Scientist: The target is a CoA-binding domain-containing protein from leotiomyceta, possibly just one domain of it: MPTTRSSTRPAAPEPTMQTAARAFLSSPSFAVAGASSNPAKYGHILFTWYLSHSLPVTPLNPSSPSITIPSHPQPKSHATVPSPSALPHPGQTALSIVTPPAVTSKVLKEARDAGVRAVWLQPGSFGEEELAYAEREWPGRAVGGFGEGTRGAEGWCLLVDGEAAMRGREKM

The starting design is an 80-residue minibinder: MDERRRRLLLAMEELLRAMRRGEGPFEEYQAAFYKLAYQYNQASASSSVPDELSERIDRVFEELAQEFYRLLYEHERRKR

The two are predicted to dock like this:
């Protein structure tokens, strides 16, 4: 279990990370690293979150050419890309990352090299090195770490904090 | 740890029963499911030895996810 640190700031740290979350969700397109066909896996739930909000999303999966999402009238297949450099428009794409920290390190470097617009590190996908790299390379456009949005030890989660950011996006 | 996992199990079982009763708005079930999915992911990432509690949690979460996706599908159909 990662050690969680609660941060107390005199200025409103929630608004700062919330600003990054809004910037992330203002992107023209999205991708999920760690996307899965298994409905009980986090990467599947994140991918379907994007679909349910009618947001364009691409699954990243280096091992499978597609993922399948249960849908009516029949399951729908979504073509994957193996890495951020293979995204159609990396500079217009915000990347949700739900991979183990060691994989996340590789994905972040590839995303930076490809010019990905923004990154969101899901809880469980990062350690201190990954978070520091993301904050440095995507100033104002990296979501992650630990904060009030998910209460202390849990960090910033698209499924919870993304709903609020979606509402803020519309006002901007 | 065991207390956190037991609380997770109870919360998932309660949500599953509420979803099956169908008495609340979909958005409320969606918000609750997303929060529990996050907590489940954290518990699964830290588990090192399978035990009876972990197996129950896995089984209940699978049921919860199936029920949630059934509700999501119905909700999306109404919007089409």
């Amino acid at each position: 279990m990662p050690t969680t640190r609660s941060s107390t700031r005199p200025a409103a740290p929630e608004p700062t990370m919330q600003t990054a979350a809004r910037a992330f969700l203002s992107s023209p397109s999205f991708a999920v690293a760690g996307a899965s066909s298994n409905p009980a896996k986090y990467g599947h739930i994140l991918f379907t979150w994007y679909l349910s909000h009618s947001l364009p999303v691409t699954p990243l999966n280096p091992s499978s050419p597609s993922i399948t999402i249960p849908s009516h009238p029949q399951p729908k297949s979504h073509a994957t890309v193996p890495s951020p450099s293979a995204l159609p428009h990396p500079g217009q794409t915000a990347l949700s990352i739900v991979t183990p920290p060691a994989v996340t390190s590789k994905v972040l470097k590839e995303a930076r090299d490809a010019g990905v617009r923004a990154v969101w590190l899901q809880p469980g996908s990062f350690g201190e090195e990954e978070l520091a790299y993301a904050e440095r390379e995507w100033p104002g456009r990296a979501v992650g770490g630990f904060g009030e949005g998910t209460r202390g030890a849990e960090g910033w989660c698209l499924l919870v904090d993304g709903e609020a950011a979606m509402r803020g996006r519309e006002k901007m | 740890m065991d207390e956190r996992r037991r609380r997770l199990l109870l919360a998932m079982e309660e949500l599953l029963r509420a979803m099956r009763r169908g008495e609340g708005p979909f958005e409320e079930y969606q918000a609750a499911f997303y929060k529990l999915a996050y907590q489940y992911n954290q518990a699964s990432a830290s588990s090192s030895v399978p035990d009876e509690l972990s197996e129950r949690i896995d089984r209940v979460f699978e049921e919860l996810a199936q029920e949630f996706y059934r509700l999501l599908y119905e909700h999306e159909r109404r919007k089409r």

Colleague: The structures are all models, so every effect on binding is computed rather than measured.

Scientist: What does Tyr34→Gln + Gln42→Met do to the binder?

Colleague: That mutant scores below the starting design, which remains the running best. The binder's Tyr34, on helix 2, lies against the target's Ile45, Trp49 and Leu159, while its Gln42 only grazes the target's Pro123 and Gly124. The mutant has no reliable docked position. A polar glutamine may suit that hydrophobic patch poorly, though the two mutations can't be separated here.

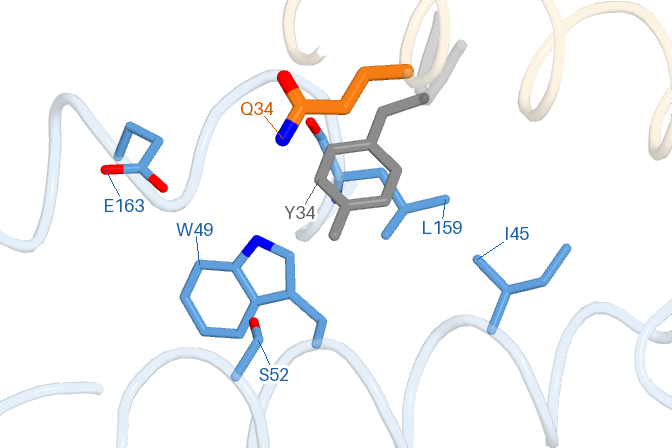
Tyr34→Gln near the target's Ile45, Trp49 and Leu159, with the old side chain gray, the new one orange and target residues blue. These views use one predicted model apiece and draw its polar contacts as dashes; the text counts only contacts that most of the models share.

Scientist: How about Ala37→Asn + Gln42→Arg + Ser46→Leu?

Colleague: It ranks lower, and its placement is uncertain. All three sit on helix 2. The binder's Ala37 just brushes the target's Tyr42, Ile45 and Leu159, and the binder's Ser46 makes no consistent contact. Asparagine adds polar bulk beside largely nonpolar groups, and arginine adds a long, charged side chain. Either could interfere.

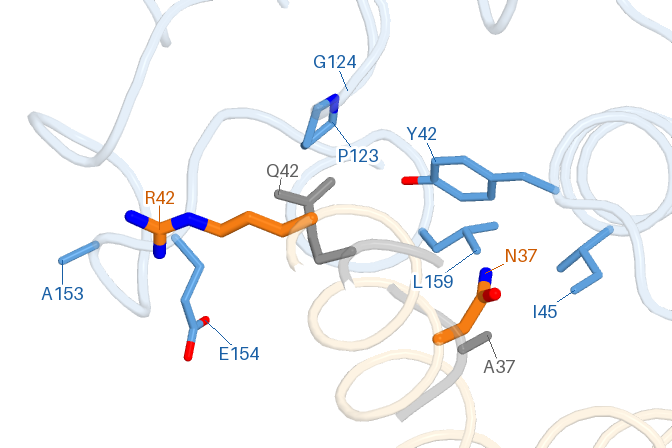
Ala37→Asn + Gln42→Arg, with the target's Tyr42, Ile45, Pro123, Gly124, Glu154 and Leu159.

Scientist: And Tyr69→Trp + Tyr73→His, on helix 3?

Colleague: This is a poorer predicted binder, with no dependable pose. The binder's Tyr69 rests against the target's Pro39, His44 and Thr48 and hydrogen-bonds to that threonine, while the binder's Tyr73 meets the target's His72. Tryptophan is larger and lacks the hydroxyl, so it may not reproduce Tyr69's fit, but the histidine could contribute too.

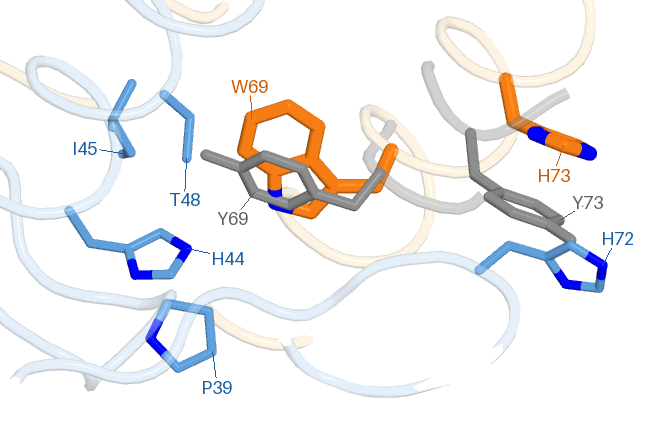
Tyr69→Trp + Tyr73→His, with the target's Pro39, His44, Thr48 and His72.

Scientist: What happens with Ala37→Gln + Phe61→Pro + Glu76→Lys?

Colleague: The mutant ranks lower and can't be placed with confidence. The binder's Phe61 covers the target's Ala40 and Ile45. Proline removes that ring and puts a residue with no backbone NH into helix 3, which probably strains it. The binder also gains bulk at 37 and reverses a charge at 76, where it only skims the target's Ser52, so there are several suspects.

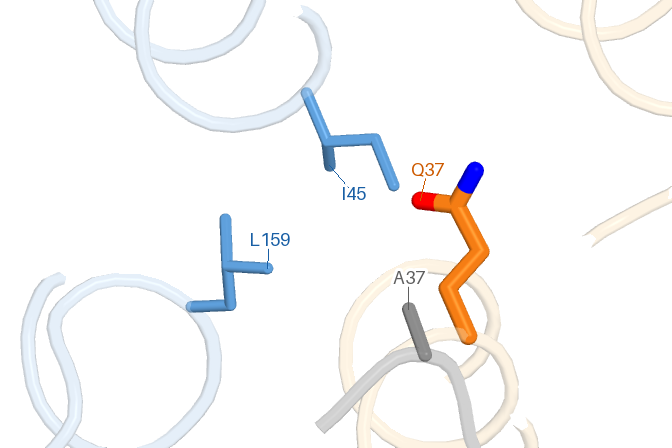
Ala37→Gln beside the target's Ile45 and Leu159.

Scientist: What about Ala37→Val + Leu72→Thr?

Colleague: It scores below the running best, without a trustworthy pose. Threonine shortens the binder side chain that reaches the target's Ser52. Valine keeps position 37 nonpolar but widens it. Both new residues branch close to the backbone, which helices generally tolerate less well than alanine or leucine.

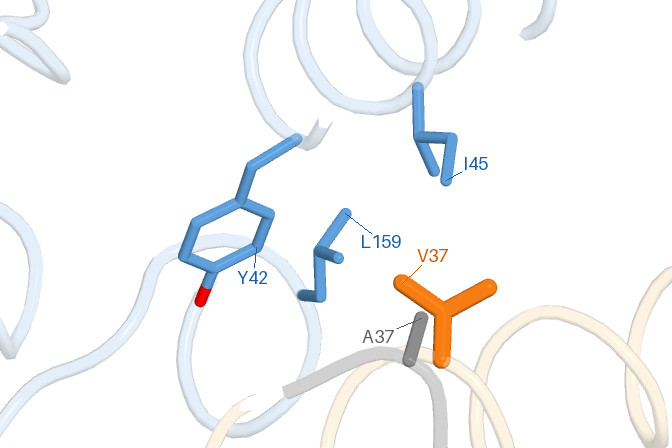
Ala37→Val beside the target's Tyr42, Ile45 and Leu159.

Scientist: Where does Met1→Val + Ala37→Lys + Ser46→Tyr land?

Colleague: It ranks lower, and the docking is unclear. The binder's Met1 and Ser46 have no lasting contact with the target, so suspicion falls on a charged lysine beside the target's Ile45 and Leu159. Still, a large tyrosine at the binder's position 46 could cause trouble of its own.

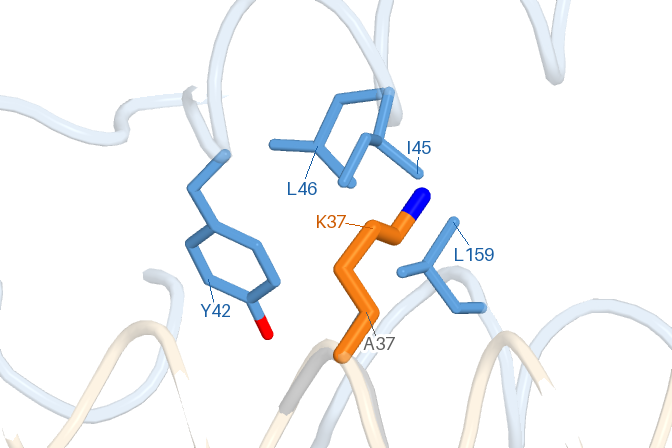
Ala37→Lys laid onto the earlier design's pose, with the target's Tyr42, Ile45, Leu46 and Leu159.

Scientist: And Asn41→His + Ala45→Ile?

Colleague: This is a better predicted binder, and it becomes the running best. The binder's His41 keeps the contact that asparagine makes with the target's Tyr42 and adds a hydrogen bond to the backbone of the target's Pro123. The binder's Ile45 reaches the target's Gly124, where alanine has no steady contact. Glycine leaves the backbone exposed, so a larger nonpolar side chain can plausibly settle against that loop. Either mutation, or both, may supply the gain.

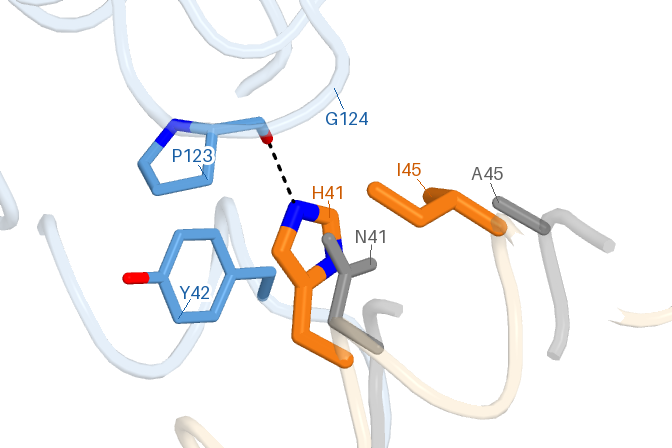
Asn41→His + Ala45→Ile, with the target's Tyr42, Pro123 and Gly124.

Scientist: Building on that, what does Arg4→Ile + Gln30→Glu + Arg77→Val do?

Colleague: It scores far below the running best and has no convincing pose. Of these binder residues, only Arg77 steadily touches the target, at His72, and valine is probably too short to replace it. Every mutation here also makes the binder more negative, which might matter. That one contact doesn't readily explain so large a drop.

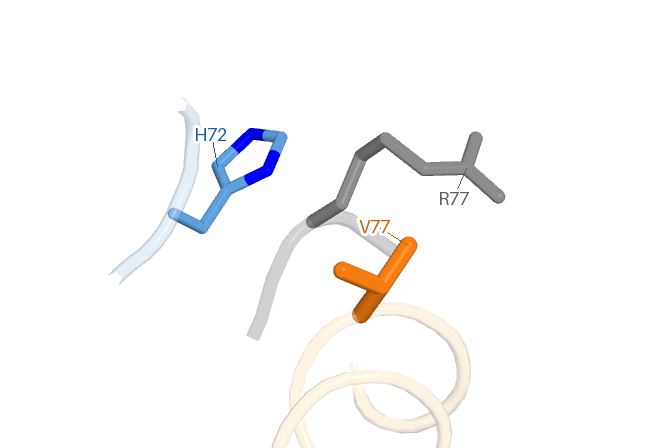
Arg77→Val beside the target's His72.

Scientist: How does Glu62→Asp + Tyr73→Gln fare?

Colleague: It ranks about level, so neither mutation is carried forward. The binder's residue 62 only grazes the target's Ala40, with either acid. Its Tyr73 lies against the target's Ser71, whereas Gln73 touches both Pro70 and Ser71 and hydrogen-bonds to the serine's backbone. The aromatic ring seems dispensable there, and the added hydrogen bond brings no evident net gain.

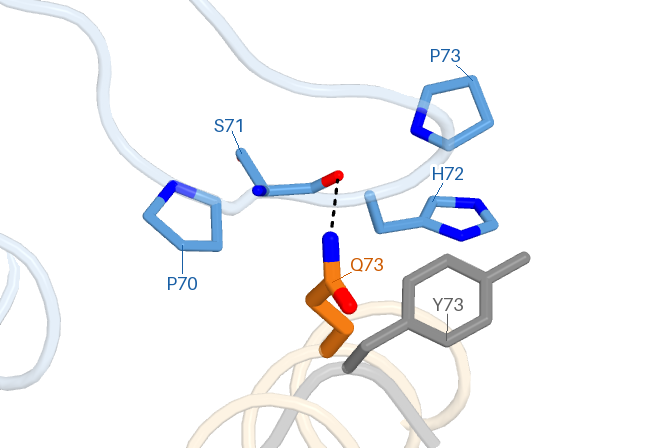
Tyr73→Gln, with the target's Pro70, Ser71 and His72.

Scientist: What about Ala37→Gln + Ala65→Met?

Colleague: That makes a far poorer predicted binder, with no reliable placement. The binder's Ala65 sits against the target's Pro39, and its Ala37 faces the target's Tyr42, Ile45 and Leu159. These alanines may be what lets helices 2 and 3 approach closely, in which case longer side chains would hold them off the target.

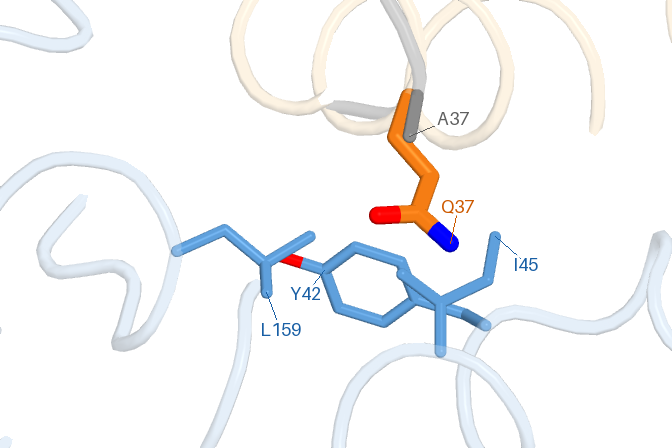
Ala37→Gln laid onto the earlier design's pose, with the target's Tyr42, Ile45 and Leu159.

Scientist: And Tyr38→His + Gln42→Met?

Colleague: This mutant scores above the running best and replaces it. The binder's Tyr38 touches the target's Pro123, Glu154 and Cys157, and hydrogen-bonds to the backbone of Glu154 and Gly155. His38 gives up those bonds for one to the target's Tyr42, while lying against Pro123, Cys157 and Val160. The binder's Met42 turns a glancing contact into firmer packing with the target's Pro123 and Glu154, as suits a flexible, nonpolar side chain.

Met42 also appears in the lower-ranked mutant with Gln34. That points toward Gln34 as the problem there, although the surrounding design differs.

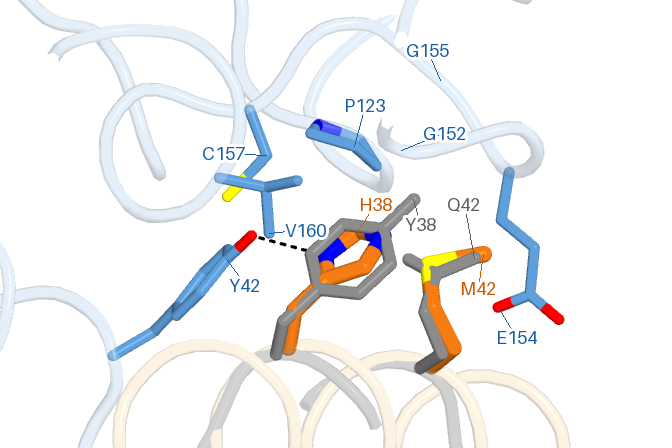
Tyr38→His + Gln42→Met, with the target's Tyr42, Pro123, Glu154, Gly155, Cys157 and Val160.

Scientist: What comes of Pro25→Thr + Leu72→Trp + Tyr73→Ala?

Colleague: It ranks far higher, and all three mutations are carried forward. In the preceding design, the binder's Leu72 has no steady contact. Trp72 spreads across the target's Thr48, Leu51 and Ile69 and hydrogen-bonds to Ser52. An indole offers a broad nonpolar face and an NH donor, which suits this mixed surface.

The binder's Ala73 meets the target's Pro70 and Ser71, where tyrosine meets Ser71 and His72, and its small size may let helix 3 settle closer. Consistent with that, the binder's Ala65 gains contact with the target's Ala40, its Tyr69 reaches the target's Ile45, and its Lys79 bonds to the backbone of the target's Ser52. Binder position 25, in a loop, stays off the interface. Tryptophan is a tempting explanation, but this mutant doesn't isolate it.

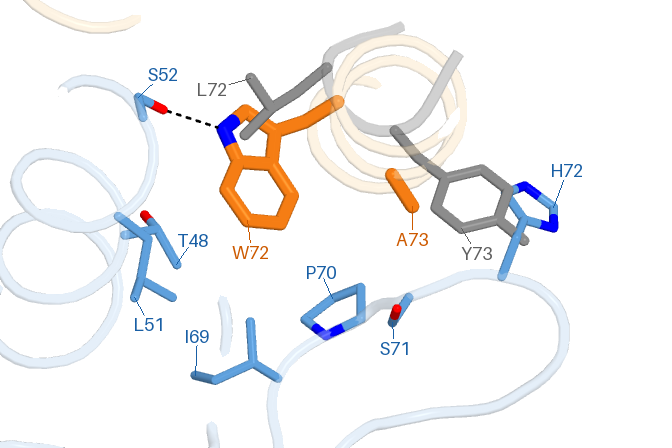
Leu72→Trp + Tyr73→Ala, with the target's Thr48, Leu51, Ser52, Ile69, Pro70 and Ser71.

Scientist: How about Tyr34→Leu + Gln39→Glu?

Colleague: The ranking is essentially unchanged, and the running best stays. The binder's Leu34 keeps contact with the target's Leu159 but loses Ile45 and Trp49. Position 39 loses a faint contact with the target's Glu154, and the binder's His38 loses both that glutamate and its bond to the target's Tyr42. The contacts don't explain why this costs so little. Compared with the glutamine mutant, it hints that hydrophobic character at 34 matters more than the ring.

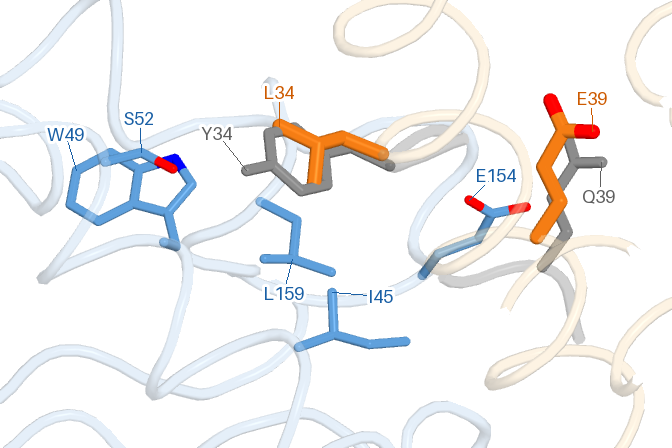
Tyr34→Leu + Gln39→Glu, with the target's Ile45, Trp49, Glu154 and Leu159.

Scientist: What does Ala37→Asp + Ile45→Trp do?

Colleague: It scores far below the running best, and no pose is dependable. Aspartate brings a charge next to the target's Ile45 and Leu159. The binder's own Ile45 fits against the target's Pro123 and Gly124, where tryptophan may be too bulky. Every mutant that replaces Ala37 ranks lower, whether the replacement is polar, charged or nonpolar. That suggests limited room, though each also carries other mutations.

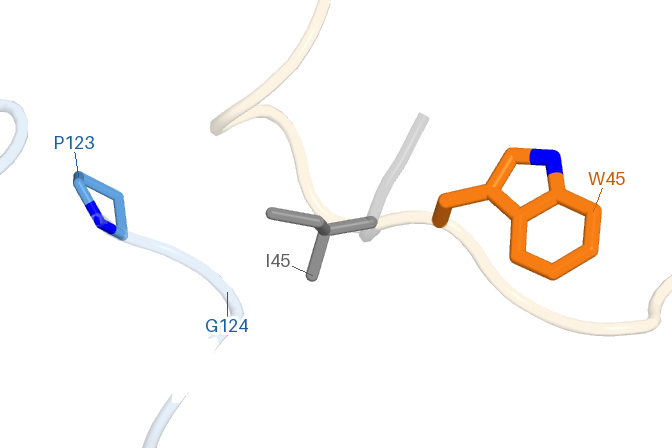
Ile45→Trp laid onto the earlier design's pose, with the target's Pro123 and Gly124.

Scientist: And His41→Ile + Trp72→Glu?

Colleague: The mutant ranks far lower. In the running best, the binder's His41 touches the target's Lys41 and Tyr42 and hydrogen-bonds to the backbone of Ala40. Isoleucine contacts the target's Tyr42 and Ile45 but can't make that bond. The binder's Glu72 still bonds to the target's Ser52, yet loses Thr48, Leu51 and Ile69, suggesting that tryptophan's broad packing matters beyond its hydrogen bond.

The whole pose shifts as well. The binder's Gln30 gains contacts with the target's Ser52 and His53, and its Tyr34 bonds to the backbone of the target's Thr48. Meanwhile the binder's Phe33, His38 and Ile45 lose their respective holds on the target's Ile45, Tyr42 and Gly124.

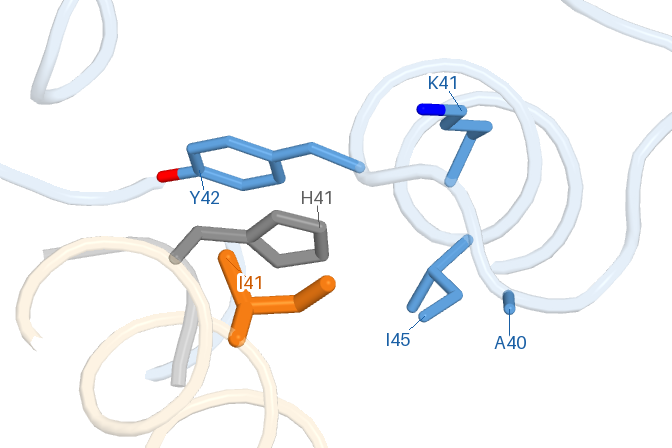
His41→Ile, with the target's Ala40, Lys41, Tyr42 and Ile45.

Scientist: Which design comes out best overall?

Colleague: The one carrying Pro25→Thr + Tyr38→His + Asn41→His + Gln42→Met + Ala45→Ile + Leu72→Trp + Tyr73→Ala. It ranks far higher than the start, and its modelled interface is confident.

Its sequence is: MDERRRRLLLAMEELLRAMRRGEGTFEEYQAAFYKLAHQYHMASISSSVPDELSERIDRVFEELAQEFYRLWAEHERRKR

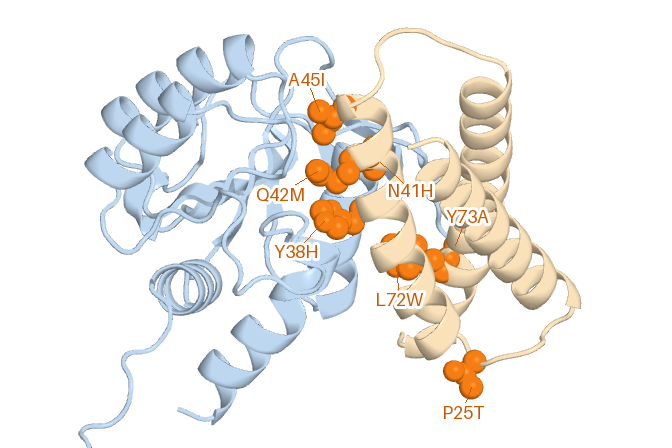
The final complex, with the target pale blue, the binder pale orange and side chains that differ from the start as orange spheres.

Scientist: So what does this target want from a binder?

Colleague: The predictions favor hydrophobic cover around the target's Ile45, supplied by the binder's Phe33, Tyr34, Phe61 and Tyr69, with leucine apparently tolerated at 34. On helix 2, they favor histidines at 38 and 41, which combine packing with hydrogen bonds to the target's Tyr42 and Ala40 backbone. Medium-sized nonpolar residues, Met42 and Ile45, cover the target's Pro123, Gly124 and Phe146.

On helix 3, they favor large aromatics that can also hydrogen-bond: Tyr69 to the target's Thr48, and Trp72 to its Ser52. Alanine suits binder positions 37, 65 and 73, and the binder's Arg77, Lys79 and Arg80 reach the target's His72 and Ser52 at the edge.

The predictions argue against enlarging the binder's Ala37 or Ala65, putting glutamine at 34, tryptophan at 45 or 69, or proline in helix 3, and giving up His41, Trp72 or Arg77. Since these mutations all come in combinations, each preference remains an inference.